# Nanobody design against coenzyme PQQ synthesis D

The target is coenzyme PQQ synthesis D from Thermoanaerobacter.

Target sequence: MEYQIKKDVFIRHEKDLPGENVFIFGGSTEQMYQASKEVYEVIEGIKKGMTIEEIVTELSKVYTNSSEQEIFSGVQEVIKFLIEAGVVETK

Starting nanobody, numbered sequentially along the chain: QVQLQESGGGLVQAGSSLRLACAATGSISSFDSMGWYRQAPGKQRGMVAIITSGGSTYYADSVKGRFTISRDNAKNTVYLQMNSLKPEDTATYYCHARPVFRAFGRRASFIYWGQGTQVTVSS

This is the structural model for those sequences.
């Protein structure tokens, strides 16, 4: 299953700030969200048009102390959360 | 979609009380914490009060003894009872909510912010 960022959502990653440095705005709503880098890494994969399997493969190269199963579960949880927050939708 | 809606702000005289409410709507019904931040003109947004899912409460020193945070889990709503209001409490008050969340064997965060409600305390 493939996902995309909803068209009315704006995402900024303020790399120089610590903590929850990802800022997410709904373009047609006044809702603001703030997230950590783990969420942004999944968002970036989605922006690039990657499948979940491709995102998991790339994140497994970064999070080498986590099993691929743990990475897969984490990516699914992030995506579920982003859908419920109105940031991501299925294609 | 998850939305936070604040209410209860207004213009009051010093010594008065106000009760703010923040209702969380949408598909996510489980939050690790909810609470209130405030921002006065020319200042950074600062914590006022937080309540955890376990019921623990935390307050900024400037409001301890005057403000009380509570939640109604059935309504997914957090309240801030503000007593003995002072002019220095004047600010925009923002509701925030943090769902239960971990990713990749690590703590991850996704914080919802409300639109803010104005509280103005005249001397």
């Amino acid at each position: 299953m493939e996902y995309q960022i909803k068209k009315d959502v704006f995402i900024r990653h303020e790399k120089d700030l610590p903590g929850e440095n990802v800022f997410i705005f709904g373009g047609s709503t006044e809702q603001m969200y703030q997230a950590s880098k783990e969420v942004y890494e999944v968002i970036e994969g989605i922006k690039k048009g990657m499948t979940i399997e491709e995102i998991v493969t790339e994140l497994s190269k970064v999070y080498t102390n986590s099993s691929e199963q743990e990475i897969f579960s984490g990516v699914q949880e992030v995506i579920k959360f982003l859908i419920e927050a109105g940031v991501v939708e299925t294609k | 979609q998850v939305q936070l809606q604040e209410s209860g702000g207004g213009l009051v005289q010093a010594g008065s009380s106000l009760r703010l409410a923040c209702a969380a709507t949408g598909s996510i019904s489980s939050f690790d914490s909810m609470g209130w931040y405030r921002q006065a003109p020319g200042k950074q947004r600062g914590m006022v009060a937080i309540i955890t899912s376990g019921g623990s409460t935390y307050y900024a020193d400037s409001v301890k003894g005057r403000f009380t945070i509570s939640r109604d889990n059935a309504k997914n709503t957090v309240y801030l009872q503000m007593n003995s209001l002072k002019p220095e409490d004047t600010a925009t008050y923002y509701c925030h909510a943090r769902p239960v969340f971990r990713a990749f064997g690590r703590r991850a965060s996704f914080i919802y912010w409300g639109q803010g409600t104005q509280v103005t305390v005249s001397s």

All structures and binding effects here are a model's predictions, presumably reasonable guesses, and none is a measurement.

## CDR3 and the target's helices

Is changing the binder's arginine 106 to asparagine tolerated without loss of affinity?

Result: Yes, and predicted affinity even improves. Arg106, in the CDR3 loop, forms a salt bridge with target Glu38 and leans on Tyr63, but also lies near the positive Lys37. Asparagine makes no lasting contact. Binder Ala103 now meets target Gly74, while binder Phe104 gains Val42 and gives up Tyr63 and a hydrogen bond to Ser66. Relief of charge repulsion, or this resettling of the loop, may outweigh the lost salt bridge. This candidate becomes the parent sequence, on which further substitutions are made.

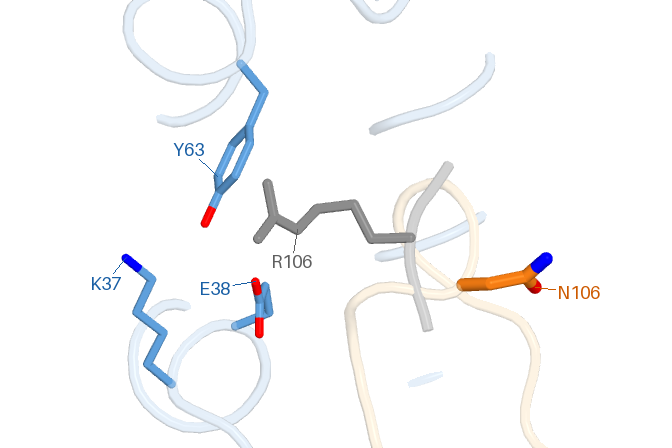
Arginine 106 to asparagine, with the old side chain in gray, the new one in orange, and target Lys37, Glu38 and Tyr63 in blue. These views use one predicted model apiece and draw its polar contacts as dashes; the text goes by what most predictions agree on, which may be fewer bonds.

True or false: does changing the binder's alanine 108 to proline weaken binding?

Result: True, predicted binding is far weaker. Alanine only grazes target Ser36, Glu38 and Val39, whereas proline presses against Glu38 and Val78. However, binder residues 101, 103 and 104 lose contact with target Val39, Gly74 and Val42, respectively. Proline restricts the backbone and may distort the loop.

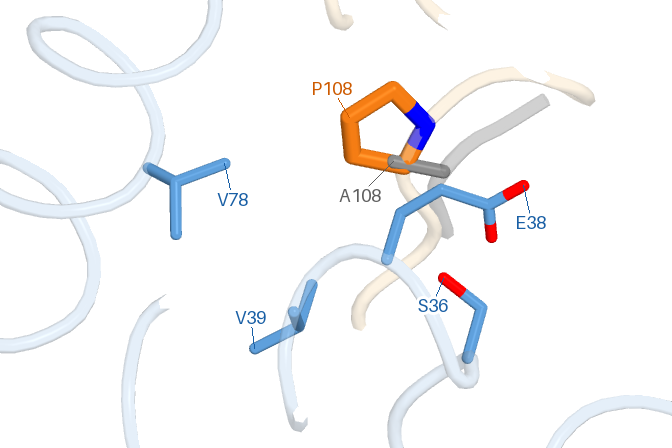
Alanine 108 to proline, with target Ser36, Glu38, Val39 and Val78.

Does the binder's phenylalanine 101 to glycine variant bind less well than the parent sequence?

Result: Yes, it is predicted to bind far less well. The ring covers a largely hydrophobic helical patch formed by target Val39, Glu77, Val78 and Phe81. Glycine hardly reaches Glu77 and Phe81, probably leaving the patch uncovered and the loop more flexible.

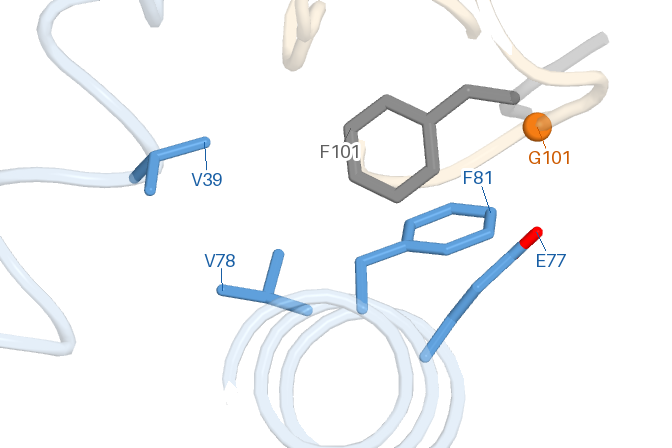
Phenylalanine 101 to glycine, with target Val39, Glu77, Val78 and Phe81.

## The target's strand edge and nearby helices

Would you expect changing the binder's serine 109 to aspartate to raise binding?

Result: It doesn't; it lowers predicted binding. Serine hydrogen-bonds to target Glu20, and its backbone pairs with Ser36. Aspartate preserves the pairing but replaces the Glu20 bond with two negative charges close together, which plausibly contributes to the loss.

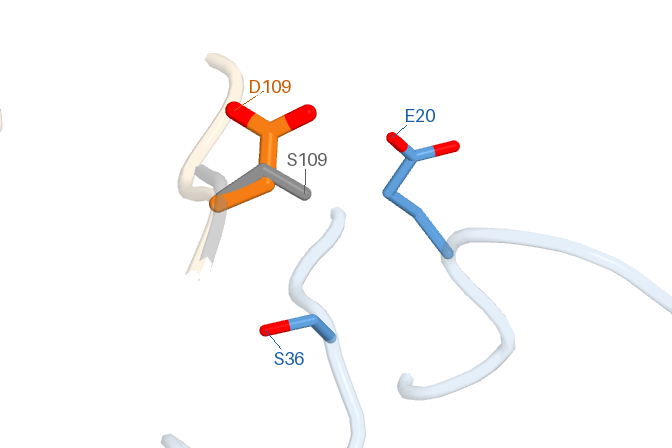
Serine 109 to aspartate, with target Glu20 and Ser36.

Is the phenylalanine 101 to tryptophan version of the nanobody a better binder than the parent sequence?

Result: No, it is modelled as a poorer binder. Tryptophan touches the same target residues, Val39, Glu77, Val78 and Phe81, while binder Ala103 loses target Gly74. The larger ring reaches nothing new and may fit the patch less comfortably.

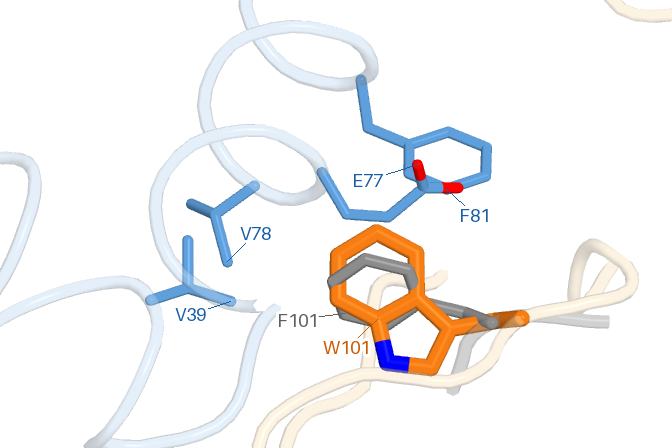
Phenylalanine 101 to tryptophan, with target Val39, Glu77, Val78 and Phe81.

Can the binder's arginine 107 change to tyrosine without loss of affinity?

Result: No, predicted affinity drops. Arginine just brushes target Ser36, Glu38, Tyr63 and Ser66, and tyrosine brushes only Ser36 and Glu38. Binder Phe104 regains target Tyr63 and Ser66, but binder Phe101 and Ala103 lose Val39 and Gly74. The ring finds no surface to lie on and may disturb the loop.

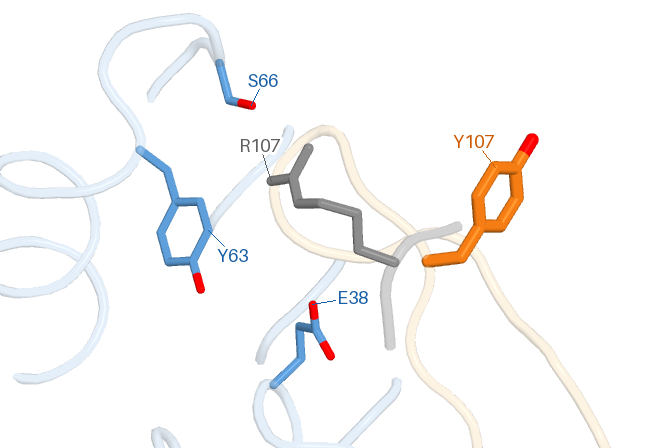
Arginine 107 to tyrosine, with target Glu38, Tyr63 and Ser66.

True or false: does changing the binder's phenylalanine 110 to methionine make it a weaker binder?

Result: False; its predicted binding barely shifts. Phenylalanine nestles between strand and helix, against target Tyr33, Ala35 and Ala85. Methionine keeps Tyr33 and reaches Leu82 instead of the alanines, while binder Arg107 gains a salt bridge to target Glu38 but approaches Lys37. A flexible hydrophobic chain seems an adequate stand-in, though the parent sequence keeps phenylalanine.

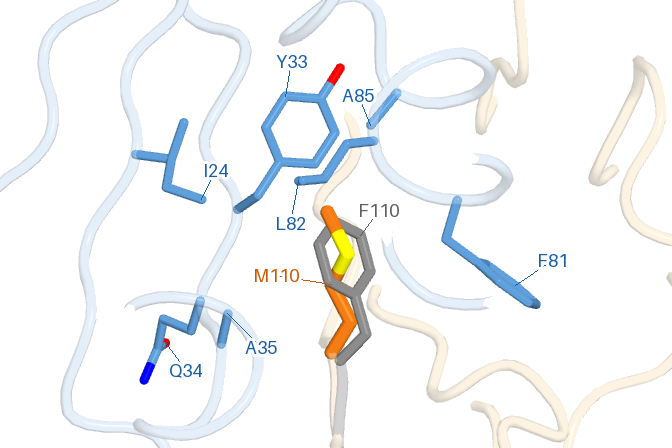
Phenylalanine 110 to methionine, with target residues including Tyr33, Ala35, Leu82 and Ala85.

Does the binder's serine 109 to arginine variant bind less well than the parent sequence?

Result: No, it is predicted to bind about as well. Arginine still rests against target Glu20 and keeps the backbone bonds to Ser36. It loses the hydrogen bond to Glu20 and forms no salt bridge despite the opposite charge. That hydrogen bond therefore appears dispensable, although serine stays in the parent sequence.

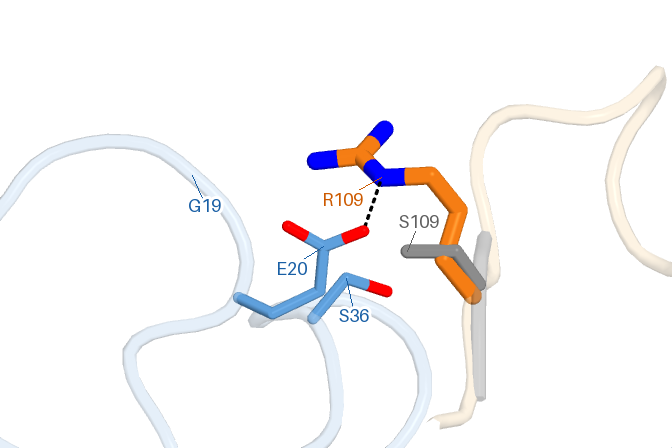
Serine 109 to arginine, with target Gly19, Glu20 and Ser36.

Would you say that changing the binder's arginine 107 to tryptophan raises binding?

Result: It doesn't; computed binding falls. Of arginine's faint contacts, tryptophan retains only target Glu38, and binder Ala108 settles closer to that same residue. As with tyrosine, a bulky ring seems to find nowhere useful to sit.

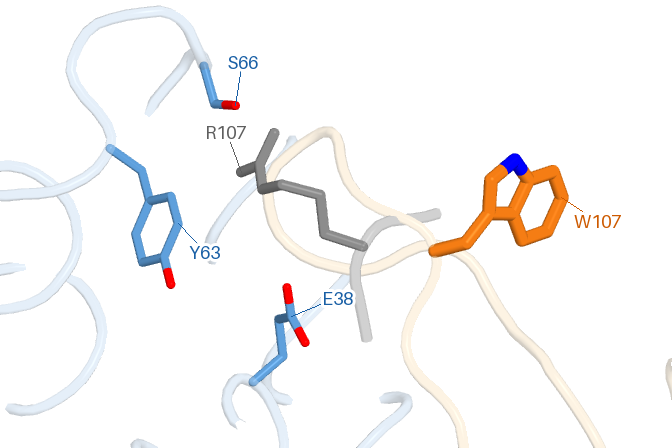
Arginine 107 to tryptophan, with target Glu38, Tyr63 and Ser66.

## The helix from Gly74 to Phe81

Is the proline 99 to alanine version of the nanobody a better binder than the parent sequence?

Result: Yes, it is predicted to be the better binder. Both residues, early in CDR3, lie against target Phe81, so the differences are elsewhere. Binder Asn106 gains a hydrogen bond to target Glu38, binder Val2 pairs its backbone with Glu84, and binder Phe104 recovers Tyr63. Binder Phe101 and Ala103 ease away from target Val39 and Gly74. Removing proline's constraint may let the loop seat itself better. This candidate, carrying Ala99 and Asn106, becomes the parent sequence.

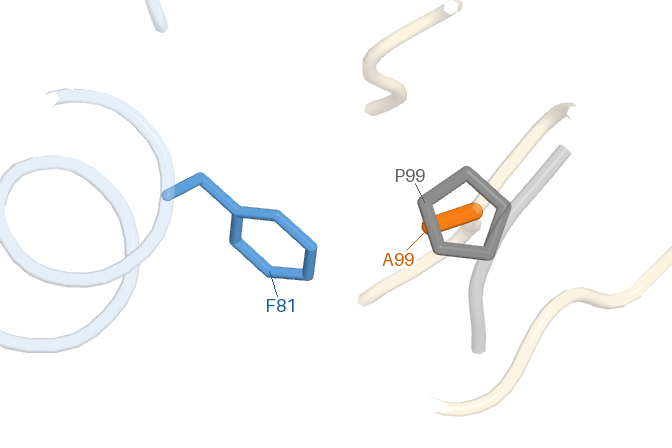
Proline 99 to alanine, with target Phe81.

Is changing the binder's alanine 103 to leucine tolerated without loss of affinity?

Result: No, some predicted affinity is lost. Alanine skims target Glu38 and Gly74, while leucine pushes in against both, as well as Val39 and Val78. Meanwhile binder Ala99, Phe101 and Gln3 lose target Phe81, Glu77 and Gln31, respectively. Leucine may act as a wedge, making its own contacts at the expense of others.

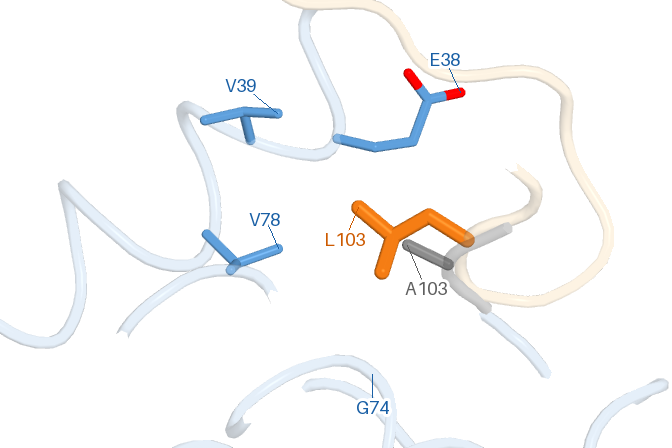
Alanine 103 to leucine, with target Glu38, Val39, Gly74 and Val78.

True or false: does changing the binder's phenylalanine 101 to methionine weaken binding?

Result: True, modelled binding becomes weaker. Methionine retains target Glu77, Val78 and Phe81, but in the binder's framework Trp113 loses its backbone bond and packing with target Met32, and Gln3 loses Gln31. Together with glycine and tryptophan, this suggests that the patch prefers phenylalanine's particular size and shape.

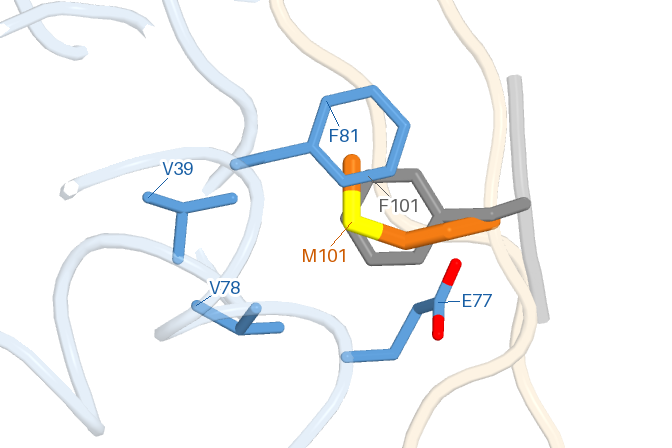
Phenylalanine 101 to methionine, with target Val39, Glu77, Val78 and Phe81.

## Along the two sides of CDR3

Does the binder's serine 109 to glutamine variant bind less well than the parent sequence?

Result: Yes, less well in the prediction. Glutamine keeps serine's hydrogen bond to target Glu20 and the backbone bonds to Ser36, so the contacts do not explain the decline. Since glutamine is neutral and the longer arginine is tolerated, neither charge nor size alone accounts for this position.

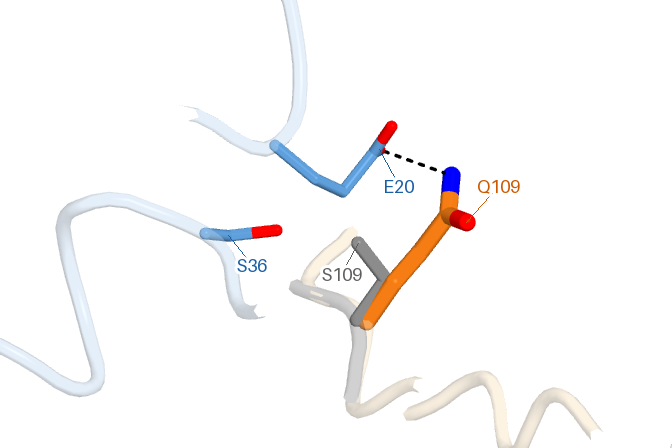
Serine 109 to glutamine, with target Glu20 and Ser36.

Would you expect changing the binder's alanine 108 to threonine to raise binding?

Result: It doesn't; predicted binding is flat. Alanine now rests on target Glu38, and threonine trades that contact for Ser36. This tolerance suggests that proline's cost comes from its effect on the backbone more than its bulk. Alanine is retained.

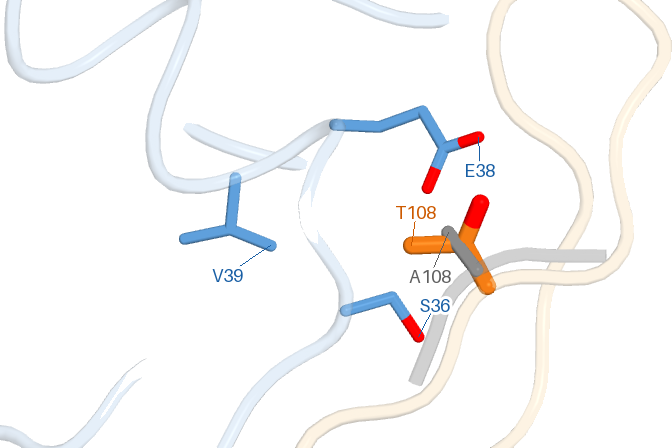
Alanine 108 to threonine, with target Ser36, Glu38 and Val39.

Is the arginine 107 to threonine version of the nanobody a better binder than the parent sequence?

Result: No, they are computed to be on par. Both side chains make only glancing contact with target Glu38. The positive charge appears unnecessary, so the losses with tyrosine and tryptophan more likely reflect their rings. Arginine remains.

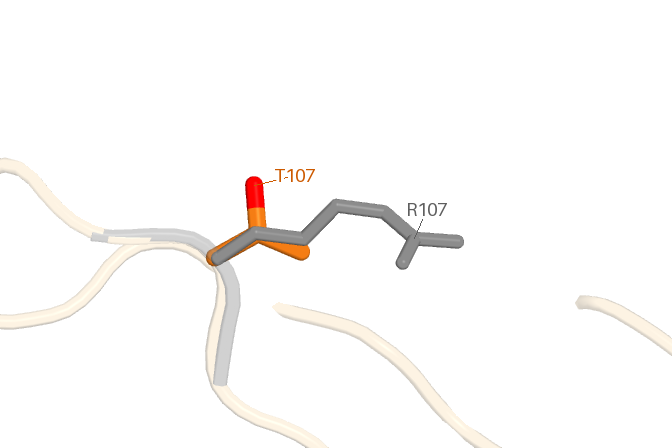
Arginine 107 to threonine, with no target residue near enough to be drawn.

Can the binder's isoleucine 111 change to threonine without loss of affinity?

Result: Yes, predicted affinity is essentially unchanged. Isoleucine lies against target Glu20 and Gln34 and pairs its backbone with Gln34. Threonine, also branched next to the backbone, keeps the Gln34 contacts and swaps packing against Glu20 for a hydrogen bond. The exchange looks even, and isoleucine stays.

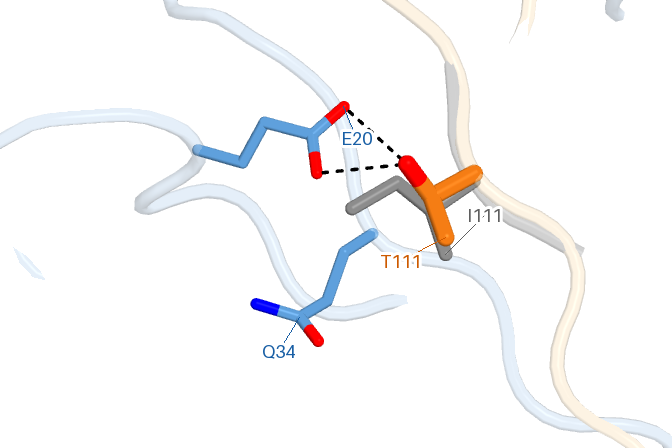
Isoleucine 111 to threonine, with target Glu20 and Gln34.

True or false: does changing the binder's phenylalanine 110 to serine make it a weaker binder?

Result: True, it is predicted to be far weaker. In this parent sequence the ring fills a pocket lined by target Ile24, Tyr33, Ala35, Val39, Phe81 and Ala85. Serine reaches only Phe81. Binder Tyr112 gains target Phe81 too, but binder Phe101 loses Glu77. Given that methionine is tolerated, the pocket seems to need hydrophobic bulk, aromatic or otherwise.

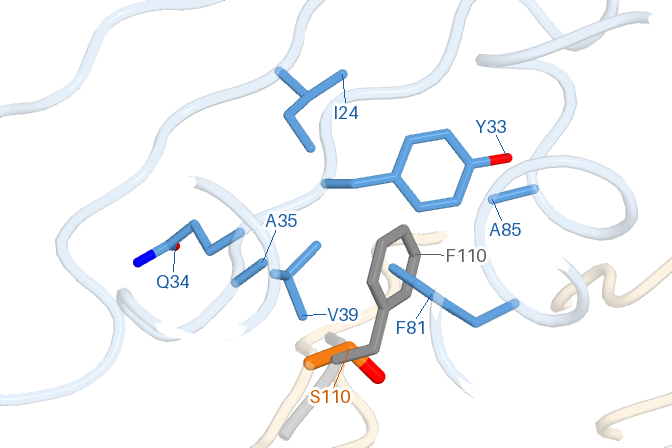
Phenylalanine 110 to serine, with target residues including Ile24, Tyr33, Ala35, Val39, Phe81 and Ala85.

Does the binder's arginine 102 to methionine variant bind less well than the parent sequence?

Result: No, it is expected to bind about as well. Either residue scarcely meets target Gly74, and binder Gln3 loses target Gln31 without evident cost. The charge at 102 seems to contribute little, and the substitution is not carried forward.

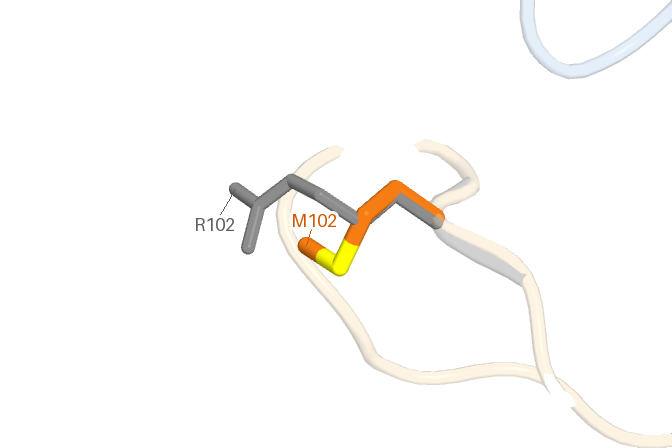
Arginine 102 to methionine, with no target residue near enough to be drawn.

## The whole interface

The best design combines arginine 106 to asparagine with proline 99 to alanine. It is predicted to bind far better than the starting nanobody, with moderate confidence in the modelled interface.

Final sequence: QVQLQESGGGLVQAGSSLRLACAATGSISSFDSMGWYRQAPGKQRGMVAIITSGGSTYYADSVKGRFTISRDNAKNTVYLQMNSLKPEDTATYYCHARAVFRAFGNRASFIYWGQGTQVTVSS

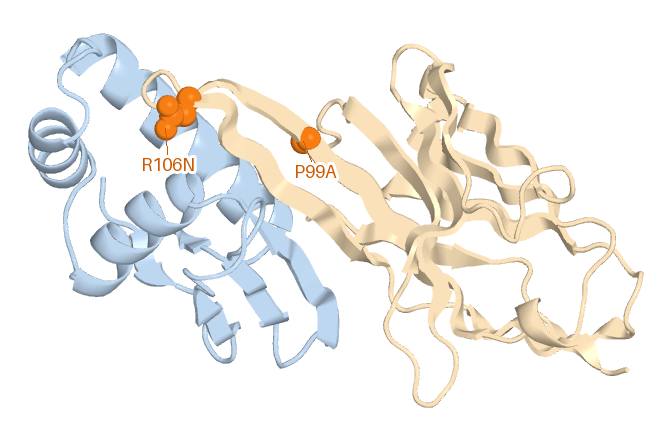
The final complex, with the target in pale blue, the binder in pale orange, and the side chains that differ from the start as orange spheres.

The predictions favor hydrophobic anchors in CDR3. Binder position 101 prefers phenylalanine against target Glu77, Val78 and Phe81, and position 110 needs a large hydrophobic side chain, phenylalanine or methionine, between Tyr33 and the facing helix. Binder Phe104 is also well embedded, among target Val42, Leu59, Tyr63, Ile71 and Val75, though its importance is untested.

Beside these anchors, the backbones of binder residues 109, 111 and 113 pair with target Ser36, Gln34 and Met32. The predictions accept serine or arginine at 109, and isoleucine or threonine at 111. They favor alanine over proline at 99 and neutral asparagine over arginine at 106, while binder positions 102 and 107 need no positive charge.

They disfavor proline at 108, leucine in place of the small Ala103, aromatic rings at 107, aspartate or glutamine at 109, and above all any shrinking of the anchors at 101 and 110 to very small residues.